# Design review: a minibinder for Guillardia theta dynein light chain

The binder covered a surface of Guillardia theta dynein light chain made of beta strands, their connecting loops and a neighbouring helix, offering both open backbone and hydrophobic side chains.

Target sequence: MNYPLVRVRGEQRACYGSDLSAYKHTDMKEEMRAEAVEVIVSSVEKFQNKYDLAAKVVKETMDKKFAPNWHCIIGQGFGFEVMCERNSLLYMFLNGNLAILLFKF

Starting minibinder, 93 residues: MKTITVQFKSLKELLEFLEKNKDSADPLDPPFFPPSYKKKYKFRYALLEKLGDNRIRLTRALSENGKTYIVSSADIQIFSPNVAISLSFKEAE

In silico complex, binder last:
């Protein structure tokens, strides 16, 4: 089987006072990254503090646009180690303290 | 084609789900494919398991000729009560 997988590790413990909204790590190509960021921002804004609903919409939208299977985690205190498809991982922050992890495998 | 999606608002909710469904995640007999597929087709399935007090693992595997291969994995360590998780599983075609 030809699954070009990469291993990515990241972690955020809770923190405050940062106004950082840039992504921390991605291997997505620019077009996919722009789409993913737009879907993430609009979903988080739409659902506010209902992060389970936001994560669901993000995952489902990415499944439609770029084929399944996407997974999405949103919160303020998680770490990860993921072996996923190359060019499919985005780890970013909104409002300086909300972490979003999106990947396909 | 059937997709099963699960969402959790927190680690507590996820652990309750795993306890409720602990007997459904057998790597040698994956829960998401019908019996008619296990002999002739490759299968894809996901296994979601607890690794410790605050850590979970999602595993994707293929079954081929009675052998199971781990294809990918995602370990998530959750140390805040406000972490949401959205996952999905697809039945093999």

Binder strands 4 and 5 paired with the target's backbone, while strand 3 leaned on target H71 and F105. All structures were computed, and every effect on binding was judged from a prediction model's assessment of the interface rather than measured. Each variant was made from, and compared with, the best design up to that point, called the parent.

## 1. R44L and S73P

Binder R44, in strand 2, had no lasting target contact, while S73, in strand 4, shared a backbone hydrogen bond with target M83. Predicted binding was reduced, and the parent stayed. The variant could not be placed reliably. Proline lacks an amide hydrogen and fits strands poorly, so it probably disturbed the pairing, though R44L may have contributed.

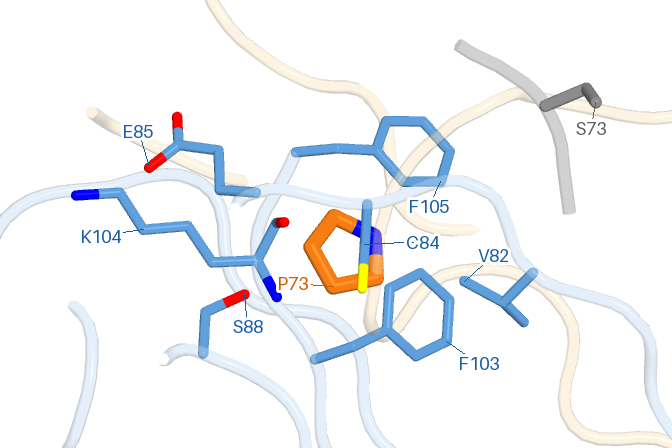
S73P laid onto the parent's pose near target V82 and F103, with the old side chain gray, the new one orange and target residues blue. Dashes in these pictures mark polar contacts in a single prediction; only those that persist from model to model count as bonds in the text.

## 2. L58E and K90E

In the parent, strand 3 residue L58 rested against target H71 and F105, and loop residue K90 against target N69. The pair reduced predicted binding and was dropped. No dependable pose emerged. Burying a carboxylate beside aromatic rings at position 58 would probably be costly, but the charge reversal at 90 was not tested separately.

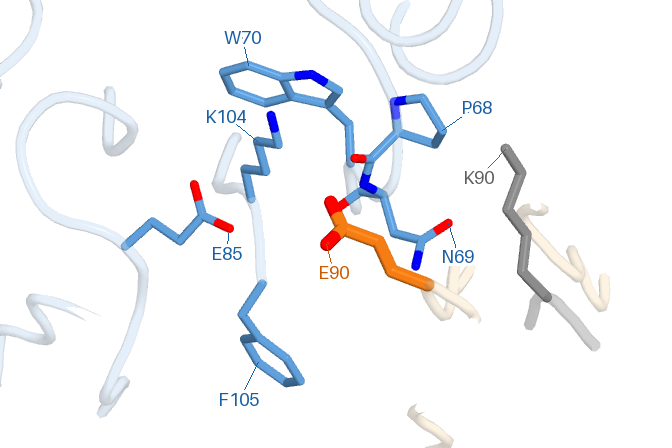
K90E laid onto the parent's pose, with target P68, N69 and W70.

## 3. S72G and S73Q

These neighbours lay in binder strand 4, where S72 touched target F105 and S73 paired with target M83. Predicted binding improved, making this the parent. G72 only grazed target M83 and F105, and Q73 kept the backbone bond. Binder Q7 and N82 gained hydrogen bonds to the target's D52 backbone and Q76, respectively. The strand may have settled differently, though neither mutation can be credited alone.

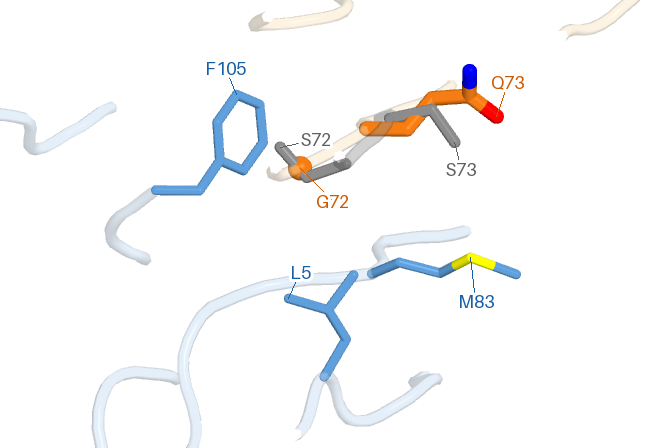
S72G and S73Q beside target L5, M83 and F105.

## 4. F32L and F33W

In a binder loop, F32 lay against target L5 and M83, and F33 brushed target L5. Predicted binding was essentially unchanged, so the parent remained. L32 lost its contacts while the larger W33 reached target L5, possibly an even trade.

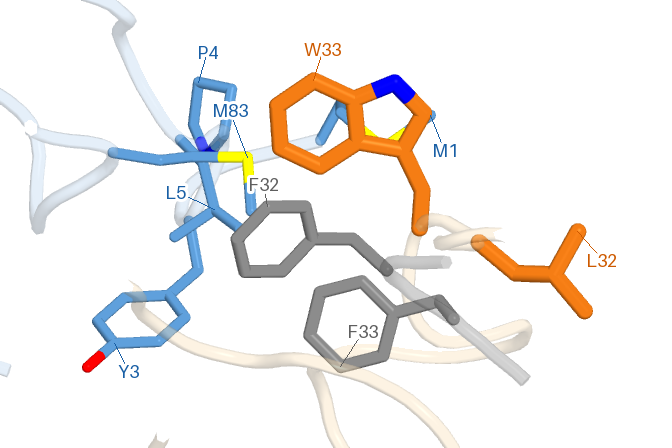
F32L and F33W with target Y3, L5 and M83.

## 5. V6I, L62F and S88Y

Binder V6 skimmed target D52, and L62 had no regular partner. S88, in strand 5, touched target N69 and hydrogen-bonded with target K59, H71 and the W70 backbone. With predicted binding reduced, the variant was set aside. Y88 lost the bonds to target K59 and W70, while I6 and F62 added no contacts. Tyrosine probably held its hydroxyl too far out to replace serine's.

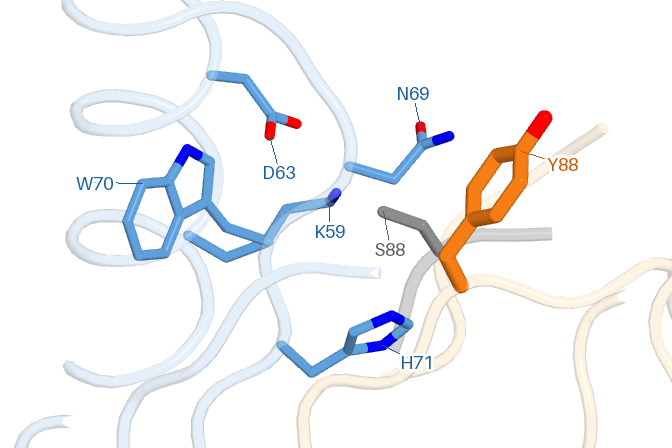
S88Y among target K59, N69, W70 and H71.

## 6. F33M and F79H

Binder F33 made glancing contact with target L5. Loop residue F79 spread across target E11 to R13 and G77 to F78 and G79, with a backbone bond to G77. Predicted binding stayed about level, and the parent was retained. M33 lost contact. H79 kept the backbone bond and exchanged contact with target Q12 and G79 for a hydrogen bond to target E11, which may have offset the lost packing.

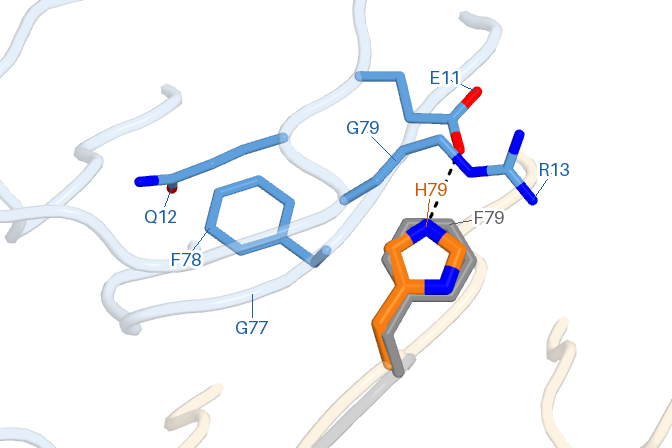
F79H with target E11, R13, G77 and F78.

## 7. Q7N, A46L and F79L

Binder Q7, in strand 1, bonded to the backbone of target Y51 and D52. A46, in strand 2, had no target partner, and F79 bridged the target's E11 and G77 segments. Together the mutations improved predicted binding and were carried forward. N7 moved to target K56, binder T5 gained a hydrogen bond to target K59, and L79 held target G77 and F78, while L46 stayed out of contact. A better fit of strand 1 along the helix is one possible explanation.

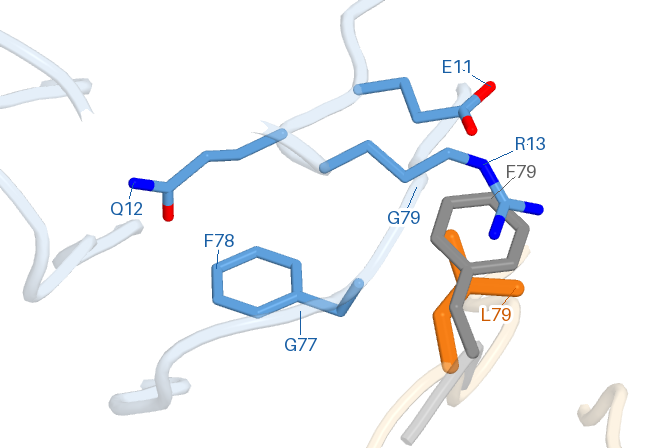
F79L near target E11, Q12, G77 and F78.

## 8. F33V, S36Q and L87A

Of these binder residues, only L87 in strand 5 consistently met the target, at H71. Predicted binding was reduced, and the parent stood. A87 still reached target H71, but binder L58 no longer did, and T5 parted from target K59. V33 and Q36 stayed clear. Leucine's bulk may have supported the packing around the histidine.

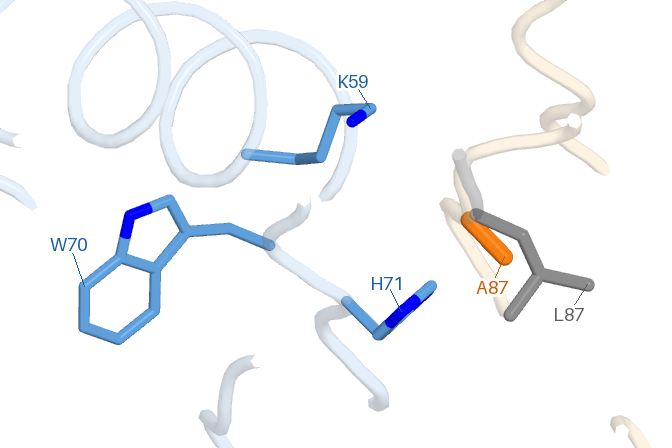
L87A beside target K59, W70 and H71.

## 9. L79S, N82T and L87A

Binder L79 covered target G77 and F78, loop residue N82 lightly met target Y51 and I74 to Q76, and L87 touched target H71. The combination reduced predicted binding and was not kept. S79 hydrogen-bonded to target G77 but lost leucine's packing, while T82 and A87 fell out of contact. An added polar bond apparently did not repay the missing hydrophobic surface.

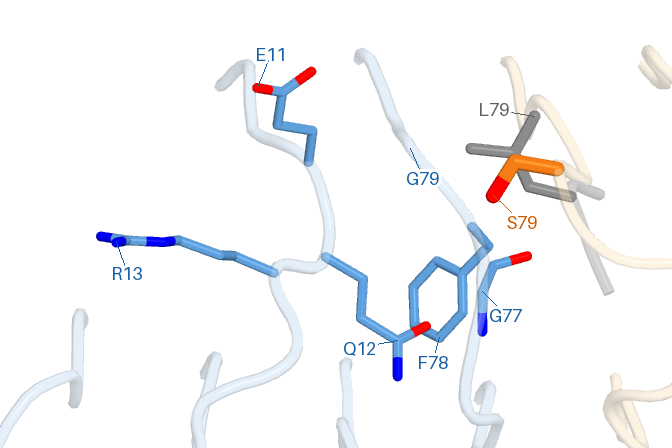
L79S with target G77, F78 and G79.

## 10. F8M and Q77F

Binder F8, in strand 1, grazed target D52, and Q77, in strand 4, paired with target G79. Reduced predicted binding left the parent in place. F77 kept the pairing and reached target F80, but binder I76 lost that same contact. The new ring may have displaced its neighbour, or M8, still marginal to the interface, may have altered the binder's own packing.

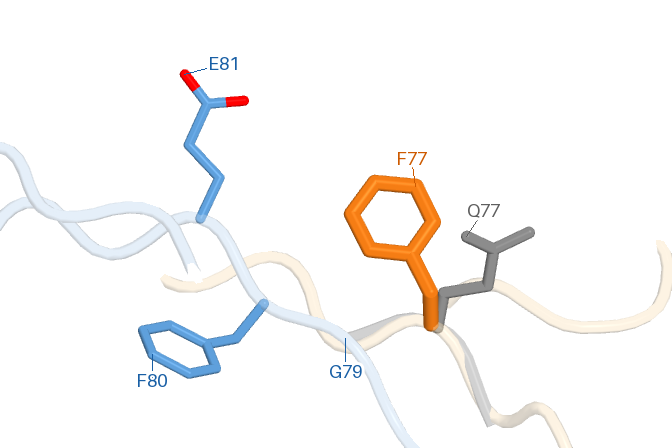
Q77F alongside target G79, F80 and E81.

## 11. G72A and L87I

Binder G72 sat just within reach of target L5, M83 and F105, and L87 lay on target H71. These conservative mutations reduced predicted binding and were discarded. A72 and binder L46 both engaged target F105, and I87 retained target H71, although binder S88 slipped off target N69. The contacts did not clearly explain the result.

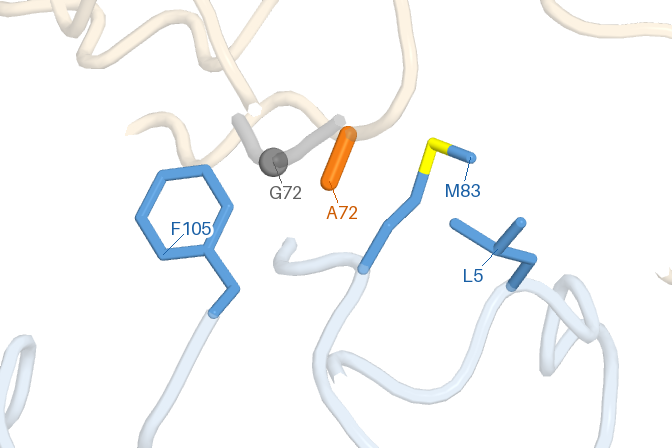
G72A with target L5, M83 and F105.

## 12. N7Q, R60E and I76L

Binder N7 touched target K56, R60 in strand 3 bonded to the backbone of target F105, and I76 in strand 4 nestled against target I73 and F80. Predicted binding was reduced, so none was adopted. All three positions kept their packing partners, but E60 lost the hydrogen bond. Because F105 ends the target chain, its terminal carboxylate may have repelled the glutamate.

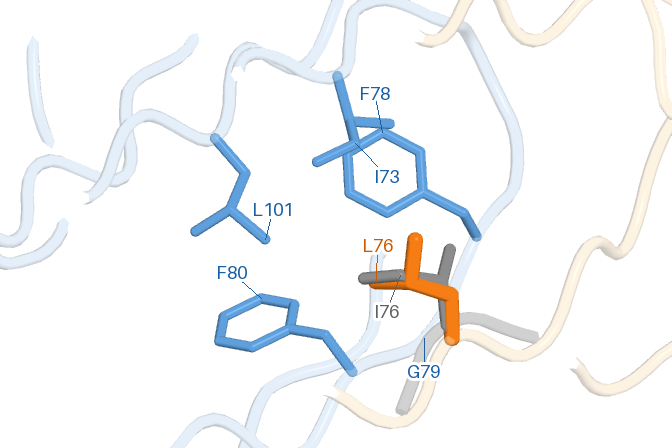
I76L among target I73, F78, F80 and L101.

## 13. D75E and L79F

Binder D75, in strand 4, paired with the backbone of target E81, bringing two negative side chains close. L79 rested on target G77 and F78. There was no appreciable change in predicted binding, and the parent continued. E75 preserved the like-charge pairing, while F79 regained target E11 and binder S80 lost its bond to target G77. Leucine and phenylalanine thus seemed comparable at 79.

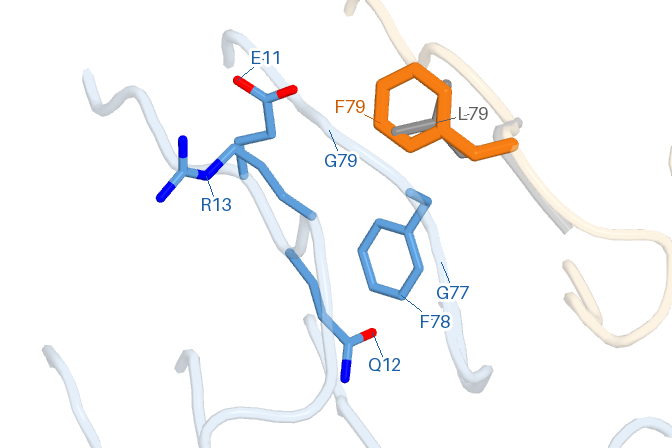
L79F near target E11, G77 and F78.

## 14. L58I, Q77E and L87R

Binder L58 and L87 both met target H71, L58 also touched target F105, and Q77 paired with target G79. Predicted binding was greatly reduced, and the variant was rejected. Its placement was too uncertain to read contacts. Arginine may have put charge into a hydrophobic contact, and E77 may have added repulsion near target E81.

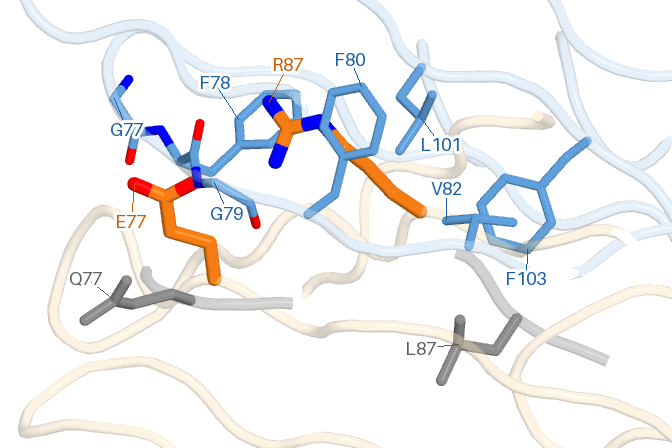
L87R and Q77E laid onto the parent's pose, with target G79, F80 and F103.

## 15. F32L, L58G and L87E

Binder F32 had no persistent contact in this parent, whereas L58 lay against target H71 and F105, and L87 against H71. A large reduction in predicted binding ruled the variant out. The pose shifted: G58 scarcely reached target F105, E87 lost contact, and binder T5 and N7 left the helix, although L32 found target M83. Removing both leucines probably dismantled a hydrophobic anchor.

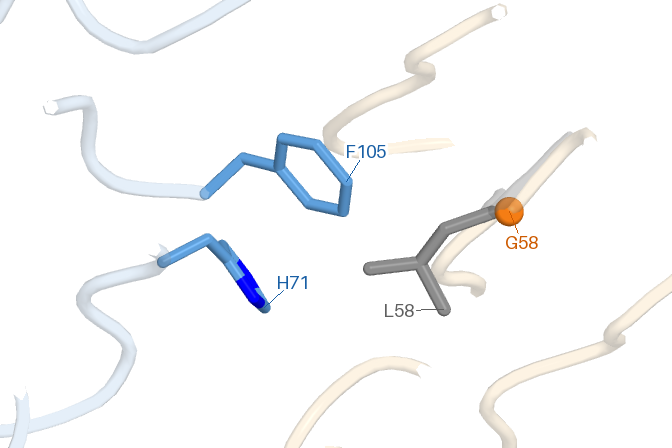
L58G beside target H71 and F105.

## 16. V71L and D75I

In binder strand 4, V71 brushed target L5 and F105, and D75 faced the like charge of target E81. Predicted binding improved, and both mutations were kept. L71 formed a hydrogen bond through its backbone to target Y3. I75 maintained the pairing with target E81 using an uncharged side chain well suited to strands. Relief of repulsion was a plausible cause, but was not separated from V71L.

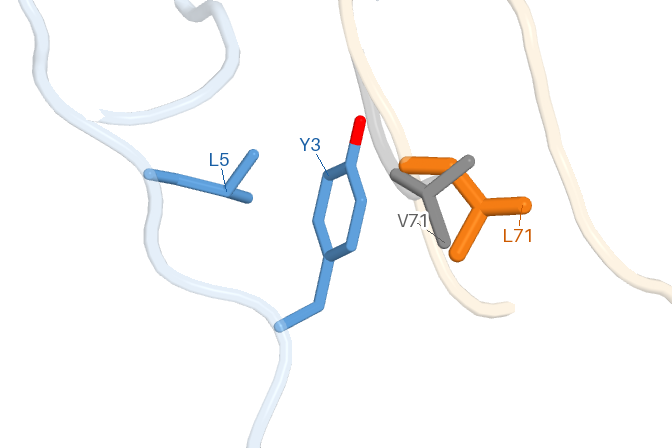
V71L with target Y3 and L5.

## The resulting design

Variant 16 was the best overall, carrying Q7N, A46L, V71L, S72G, S73Q, D75I and F79L. Its interface was modelled with confidence, and predicted binding was greatly improved over the start.

Final sequence: MKTITVNFKSLKELLEFLEKNKDSADPLDPPFFPPSYKKKYKFRYLLLEKLGDNRIRLTRALSENGKTYILGQAIIQILSPNVAISLSFKEAE

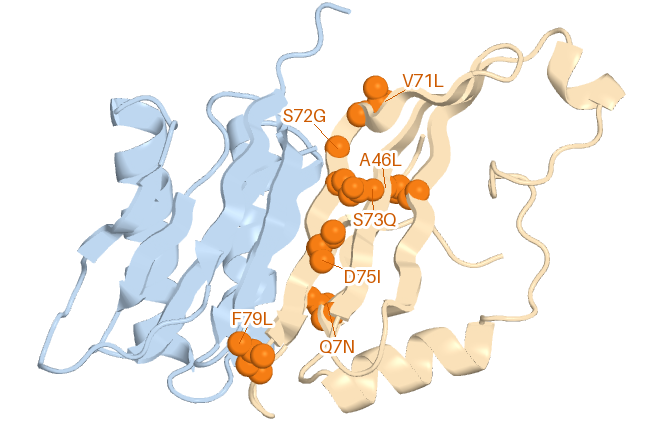
The whole final complex, with the target pale blue, the binder pale orange and side chains that differ from the start as orange spheres.

## What this target wants

The predictions favored intact backbone pairing: binder 73, 75 and 77 with target M83, E81 and G79, and binder 84 and 86 with target I74 and C72. They also favored leucines at binder 58 and 87 around target H71, isoleucine at 76 against target I73, arginine at 60 beside the target's C terminus, and serine at 88 near target K59. Glycine at 72 and an uncharged residue at 75 accompanied predicted gains, while 79 accepted leucine, phenylalanine or histidine.

Because mutations always came in groups, these preferences remain inferences. The predictions argued against proline in binder strand 4, charged or very small residues at 58 and 87, an acid at 60, serine at 79 and a bulky ring at 88.